Substitutions in a minibinder against an Agrobacterium ArsR/SmtB family regulator

The target was a metalloregulator ArsR/SmtB family transcription factor from Agrobacterium.

Target sequence: MLKPVDLMAAMANEHRLDILRLLLQQEINVSDLANRIGLSHSALSQHLAKLRAFNLVQTRRDAQTVYYSSRHHAARMLIDCLDAIENEPSHPIERSKLDHEVNEYALL

Starting binder sequence: MSEIKRRAVEKLIELIKRKRPDLLPIAESKREELYEKLDEIGDRDFSLADVYFALLEVISEEDPNFDELDLSELFEEFIEEFEEEYEAWEAEQ

Backbone model:
Amino acid sequence: MLKPVDLMAAMANEHRLDILRLLLQQEINVSDLANRIGLSHSALSQHLAKLRAFNLVQTRRDAQTVYYSSRHHAARMLIDCLDAIENEPSHPIERSKLDHEVNEYALL
Amino acid sequence: MSEIKRRAVEKLIELIKRKRPDLLPIAESKREELYEKLDEIGDRDFSLADVYFALLEVISEEDPNFDELDLSELFEEFIEEFEEEYEAWEAEQ
């Protein structure tokens, strides 16, 4: 099992996050992946190698075409968490109001 | 097999000779298998990541407990040394 810190280090790059988002949803060949991410094949190769080294991606062959994908459950969970944070409302929890209400009860 | 794939394998073996001589016996004994694995990939889909995956596969055949993270630094150097040649080839496709 990959250590949590190693998983986080592997995912600590905007391109690798975008790659994982796509690969967790579908199988994609290298040319289409490079086009969707907006990277050269060389730059994409560096990211894919890092992801592979942490077992975050795999390949499947169909004739001469290689498809990349990801089935890594922890990476999916982290991506879902990160996406939820980005879509979270900007309003902070009003902790001072909660603390004030609790203190009023204590006086009673 | 396309010439870029042959040059990629030979560059990788040359780099192993310089930086990871402990892996050289495996890499040389598996040279033809590396060629075969890359030849199975169409040129339109060939990436330098495929070279890394092929190397991992042949090493794992000889040492199933090989730590895949152990090659990441070698592959970063491979890309640094080979990417200009690969990109020139890619531009001609």

All structures and binding outcomes here were predicted by a computational model, and none was measured.

Step 1. The starting design, as the first incumbent, received glutamine in place of both Glu40 (helix 2) and Ala49 (helix 3). Glu40 had formed a salt bridge with target Arg61, while Ala49 had rested against target Ser45 and Leu48, its backbone hydrogen-bonded to Ser45. By the model, the variant was less likely to bind, and it was dropped. It could not be placed reliably on the target. Lost charge or added bulk could each have been responsible.

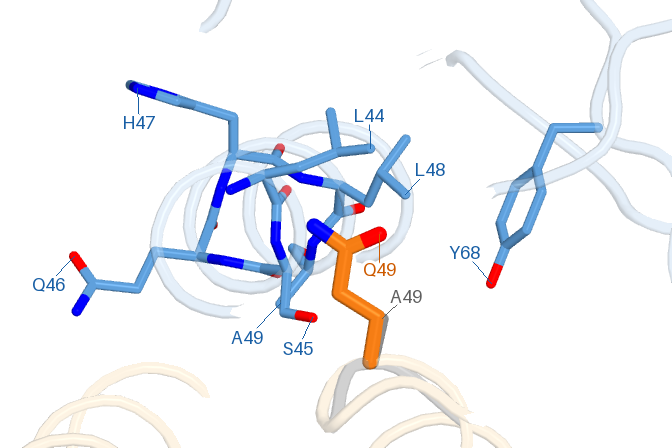
Glutamine in place of Ala49 near target Ser45 and Leu48, overlaid on the incumbent's pose, with the old side chain gray, the new one orange and target residues blue. Each close-up shows one of several predicted models, with close polar atoms joined by dashes; some don't hold up in repeat predictions, and the text doesn't count them.

Step 2. Lysine was put in place of Glu40, the helix 2 partner of target Arg61. Binding became less likely in the model, and the incumbent stood. No dependable binding mode emerged. The substitution set a positive charge opposite an arginine, probably turning attraction into repulsion.

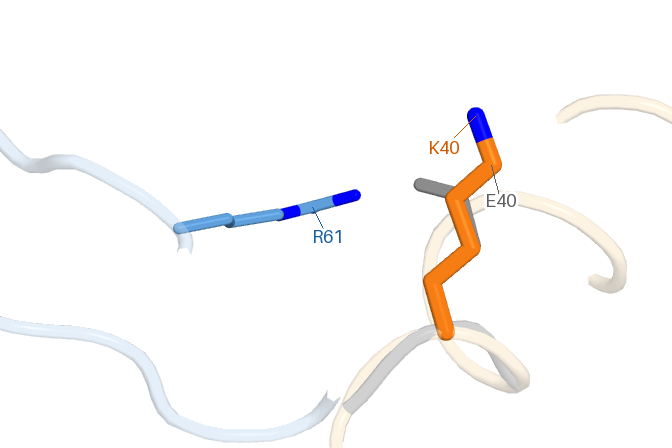
Lysine in place of Glu40 beside target Arg61, overlaid on the incumbent's pose.

Step 3. Threonine was tested in place of Phe53, whose ring lay in helix 3 against target Arg52, Thr59 and Tyr68. The model rated this variant less likely to bind, so it was set aside. Its position on the target was uncertain. A short, branched side chain may have lost the ring's packing with nothing to compensate, and threonine also suits helices poorly.

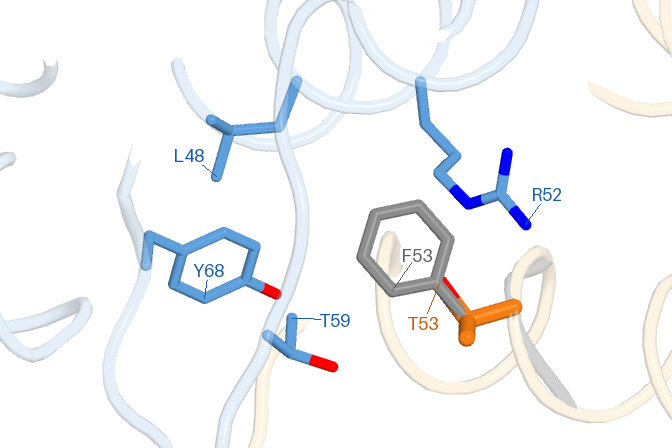
Threonine in place of Phe53 near target Arg52, Thr59 and Tyr68, overlaid on the incumbent's pose.

Step 4. This step combined threonine in place of Arg44, a loop residue whose backbone hydrogen-bonded to target Ser31, with valine in place of Ala49, which faced target Ser45 and Leu48. The pair lowered the predicted likelihood of binding and was not kept. The model settled on no clear complex. Valine may have crowded the close approach of helix 3, but its effect could not be separated from that of threonine.

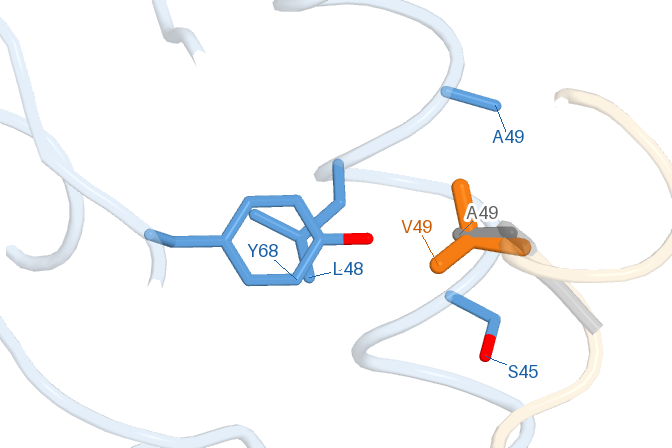
Valine in place of Ala49, with target Ser45, Leu48, Ala49 and Tyr68.

Step 5. Helix 4 received methionine in place of Glu83 and leucine in place of Glu90. Glu83 had only grazed target Ser42, whereas Glu90 had leaned on target His41 and hydrogen-bonded to it. The result was less likely to bind, by the model, and the incumbent remained. No trustworthy arrangement was found. Leucine cannot supply the side-chain hydrogen bond to His41, a plausible cause, although methionine may have contributed.

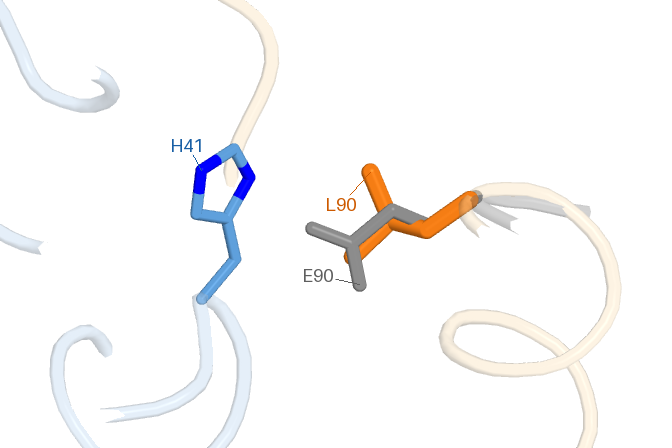
Leucine in place of Glu90 beside target His41, overlaid on the incumbent's pose.

Step 6. Glutamine was introduced in place of Phe46, a loop residue in marginal contact with target His41. The model judged binding less likely, and the substitution was discarded. The variant had no well-defined placement. So faint a contact did not explain the loss, though the ring may have supported the binder's own loop.

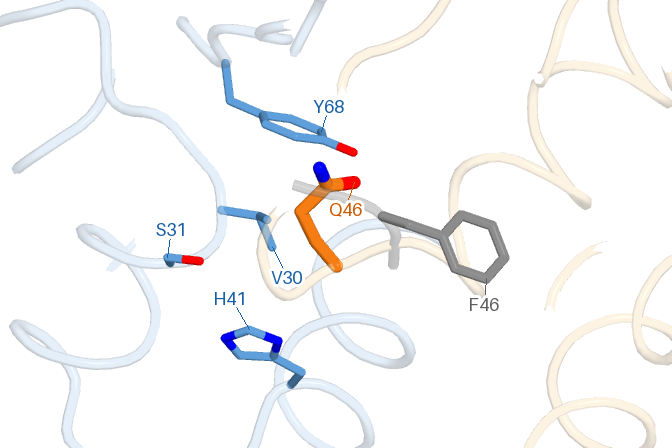
Glutamine in place of Phe46 near target Val30, Ser31 and His41, overlaid on the incumbent's pose.

Step 7. Histidine in place of Glu83 was paired with leucine in place of Tyr86, both in helix 4. Glu83 had brushed target Ser42, and Tyr86 had both packed against and hydrogen-bonded to target His41. This variant was predicted to be less likely to bind and was dropped. Its docking was unresolved. Losing the tyrosine ring and hydroxyl may have loosened the hold on His41, but position 83 had changed here too, as in step 5.

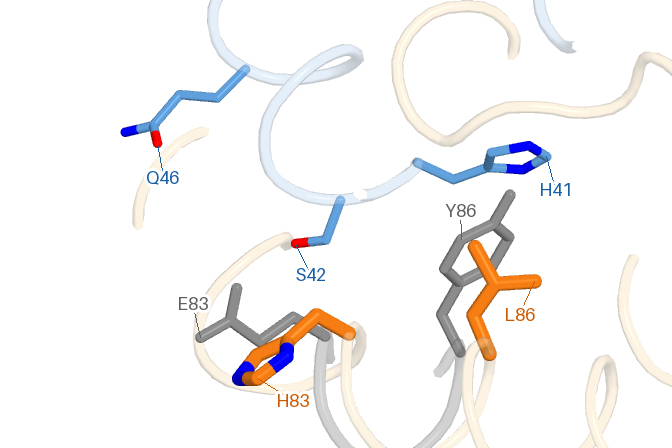
Leucine in place of Tyr86 and histidine in place of Glu83, with target His41, Ser42 and Gln46.

Step 8. Isoleucine was put in place of Asp45, which lay against target Thr65 from the loop before helix 3. The modelled chance of binding fell, leaving the incumbent unchanged. No reliable complex was obtained. A branched hydrocarbon probably suited this polar contact, or the loop's shape, less well than aspartate.

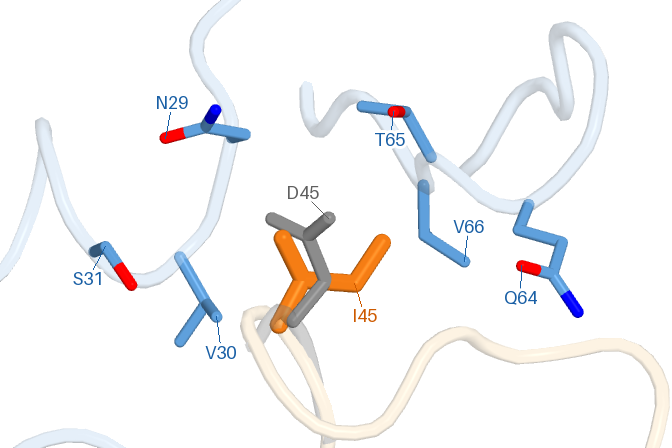
Isoleucine in place of Asp45 near target Gln64, Thr65 and Val66, overlaid on the incumbent's pose.

Step 9. Methionine in place of Ala49 was the sole substitution, at the point where helix 3 met target Ser45 and Leu48. By the model, it made binding less likely, and it was not retained. The binder's placement was doubtful. Together with steps 1 and 4, this suggested little room for a larger side chain where the binder's backbone came within hydrogen-bonding distance of the target.

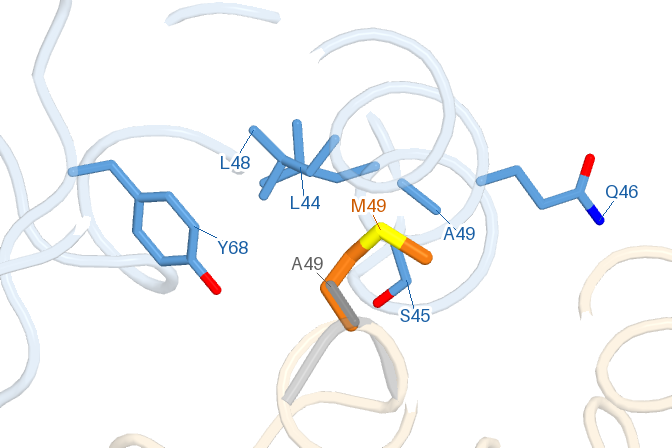
Methionine in place of Ala49 near target Ser45 and Leu48, overlaid on the incumbent's pose.

Step 10. Arginine was tested in place of Leu69, a helix 4 residue resting on target Ala53 and Phe54. The variant was more likely to bind, by the model, and became the incumbent. Arg69 kept that packing and added a salt bridge to target Asp6, while binder Ile79 lost its contact with target Ser45. The long aliphatic stem apparently stood in for leucine while the charged tip reached a new partner.

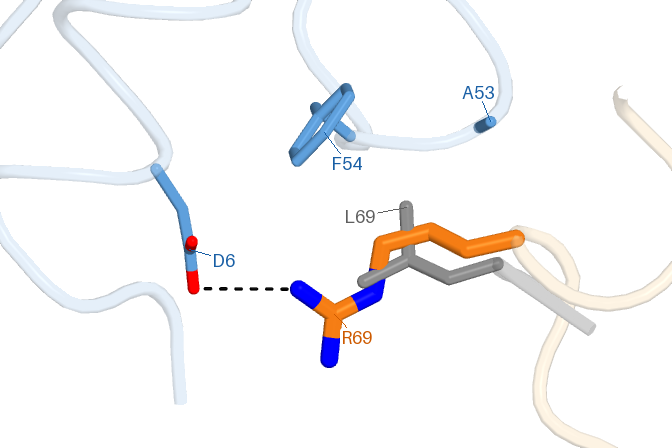
Arginine in place of Leu69, with target Asp6, Ala53 and Phe54.

Step 11. The design carrying Arg69 received leucine in place of Lys37, a helix 2 residue that had scarcely reached target Arg61. Predicted binding became less likely, so lysine stayed. Leu37 made no persistent contact with the target. The contacts offered little explanation, though an exposed leucine may have been unfavorable in itself.

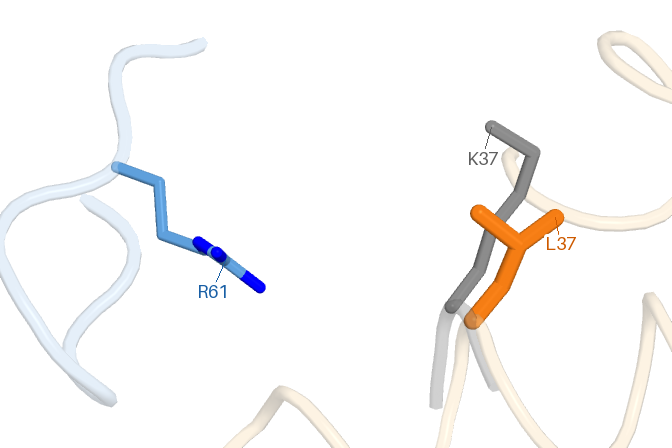
Leucine in place of Lys37, with target Arg61.

Step 12. Glycine was introduced in place of Glu87, which in the incumbent hydrogen-bonded from helix 4 to target Ser42. The model found the variant less likely to bind, and it was set aside. It gave no convincing bound arrangement. Glycine removed the hydrogen-bonding side chain and may also have destabilized the helix.

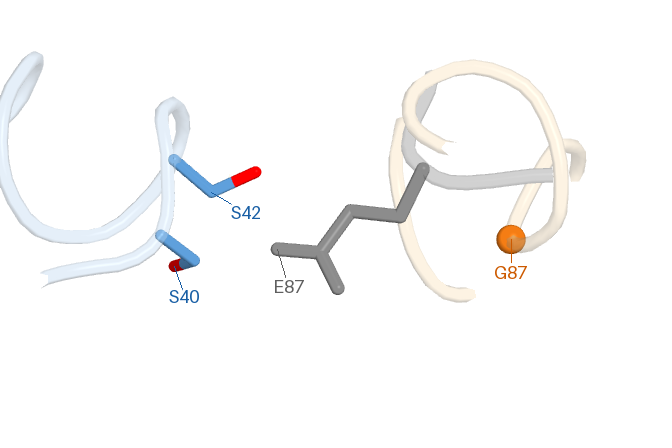
Glycine in place of Glu87 near target Ser40 and Ser42, overlaid on the incumbent's pose.

Step 13. Arginine was put in place of Phe53, the helix 3 ring against target Arg52, Thr59 and Tyr68. The variant was far less likely to bind, by the model, and was discarded. It could not be positioned with any certainty. Beyond removing the ring, the substitution brought a positive charge close to target Arg52, and repulsion may explain why the setback was larger than with threonine.

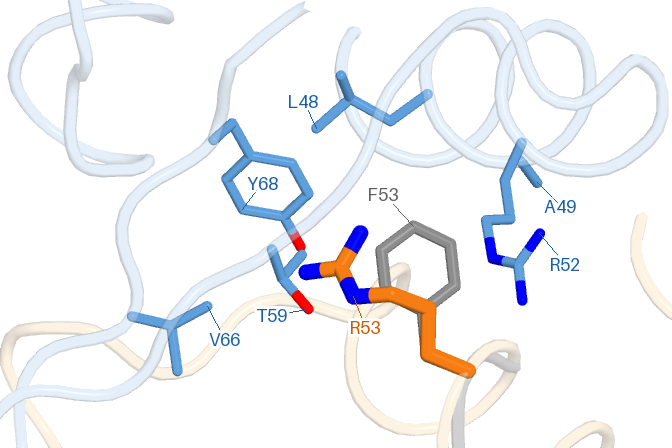
Arginine in place of Phe53 near target Arg52, Thr59 and Tyr68, overlaid on the incumbent's pose.

Step 14. Glycine was tested in place of Ala49, the helix 3 contact with target Ser45 and Leu48. The predicted likelihood of binding dropped sharply, and alanine was retained. No dependable complex resulted. Since larger residues had also fared poorly, alanine's methyl group probably filled a small space closely while stabilizing the helix.

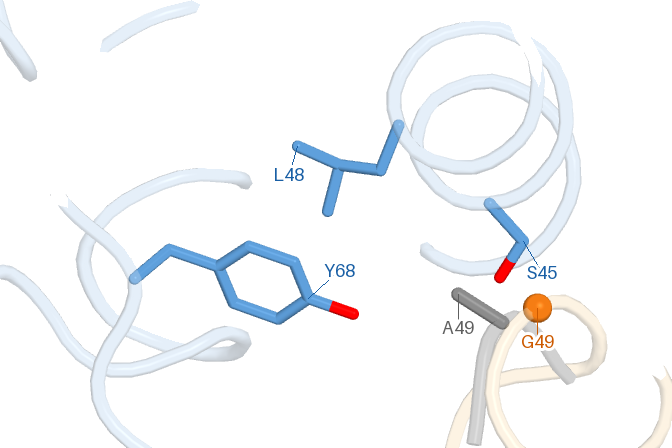
Glycine in place of Ala49, with target Ser45, Leu48 and Tyr68.

Step 15. Helix 4 received valine in place of Ser72, which had lightly touched target Ala53. Binding was more likely in the model, and this design, with Arg69 and Val72, became the incumbent. Val72 touched Ala53 just as lightly, so the contacts did not account for the gain. A nonpolar side chain may simply have suited the surroundings better.

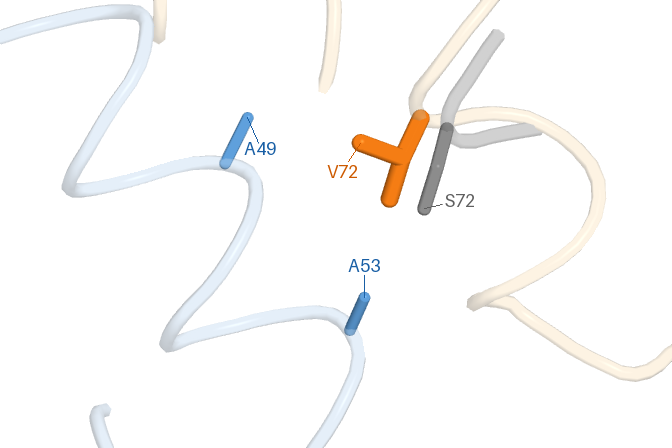
Valine in place of Ser72, with target Ala49 and Ala53.

Step 16. Proline in place of Tyr52 (helix 3) was combined with isoleucine in place of Phe75 (helix 4). Tyr52 had packed against target Ala49 and Arg52, and Phe75 against target Ser45 and Ala49. The model rated the variant much less likely to bind, and the incumbent stood. Pro52 had no lasting target contact, and Ile75 only skimmed target Ala49. Binder Ser47 lost target Val30, and binder Ala49 lost both its hydrogen bond to Ser45 and its packing on Leu48, although binder Glu87 gained packing on target Ser42. Proline may have distorted helix 3, but both rings were removed together, so neither substitution could be singled out.

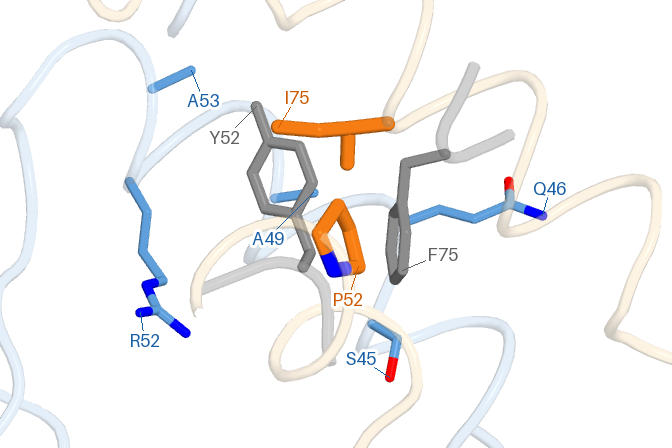
Isoleucine in place of Phe75 and proline in place of Tyr52, with target Ser45, Ala49 and Arg52.

Step 17. Glycine in place of Phe53 (helix 3) was paired with glutamine in place of Glu68 (helix 4). Phe53 had lain against target Arg52, Thr59 and Tyr68, and Glu68 had formed a salt bridge with the same arginine. By the model, the variant was more likely to bind, and it became the incumbent. Gly53 made only slight contact with Arg52. Gln68 hydrogen-bonded to target Asn55 and to the backbone of target Arg52 and Ala53, and it packed on Ala53. Binder Glu57 took over the salt bridge to Arg52. Glycine may have made room for this arrangement, and glutamine's amide can donate hydrogen bonds where glutamate cannot. Neither substitution was tested alone, but together they showed that the ring was dispensable in this setting.

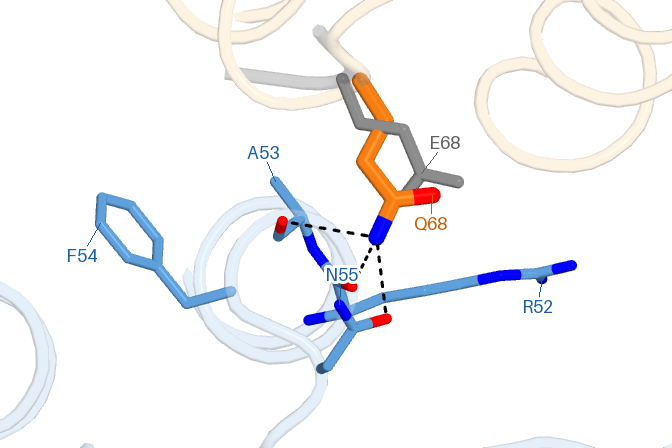
Glutamine in place of Glu68, with target Arg52, Ala53, Phe54 and Asn55.

The best design overall carried Gly53, Gln68, Arg69 and Val72. By the model, it was far more likely to bind than the starting design, and its interface was predicted with confidence.

Final binder sequence: MSEIKRRAVEKLIELIKRKRPDLLPIAESKREELYEKLDEIGDRDFSLADVYGALLEVISEEDPNFDQRDLVELFEEFIEEFEEEYEAWEAEQ

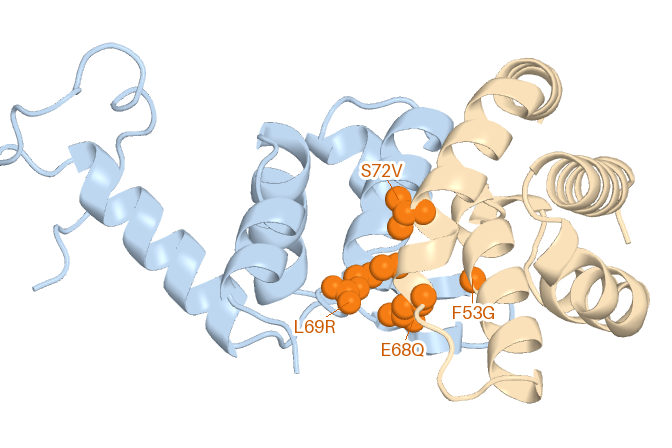
The whole final complex, with the target pale blue, the binder pale orange and side chains that differ from the start shown as orange spheres.

The predictions favored a closely fitted center on the target helix running from His41 to Phe54. Binder position 49 was best served by alanine against target Ser45 and Leu48. The binder's aromatic Tyr52 and Phe75 covered target Ala49, with its Ile79 alongside on target Ser45 and Gln46. In the binder's preceding loop, Ile41 and Ser47 packed on target Val66 and Val30, and Gly42 made a backbone hydrogen bond to target Gln64.

Around this center, the model favored complementary charges and hydrogen bonds. Binder Glu40 and Glu57 paired with target Arg61 and Arg52, and binder Arg69 reached target Asp6 while covering Ala53 and Phe54. The binder's Asp45 bonded to target Thr65, its Tyr86 and Glu90 to target His41, and its Glu87 to target Ser42. Valine was preferred to serine at binder position 72, and glutamine at 68 was favored in combination with glycine at 53.

The predictions argued against positive charges facing the target's arginines, any tested departure from alanine at binder position 49, and nonpolar replacements for the polar contacts. They also disfavored proline at 52 together with isoleucine at 75, and threonine or arginine at 53. Even binder Lys37 and Phe46, which hardly met the target, were better left unchanged in the substitutions modelled.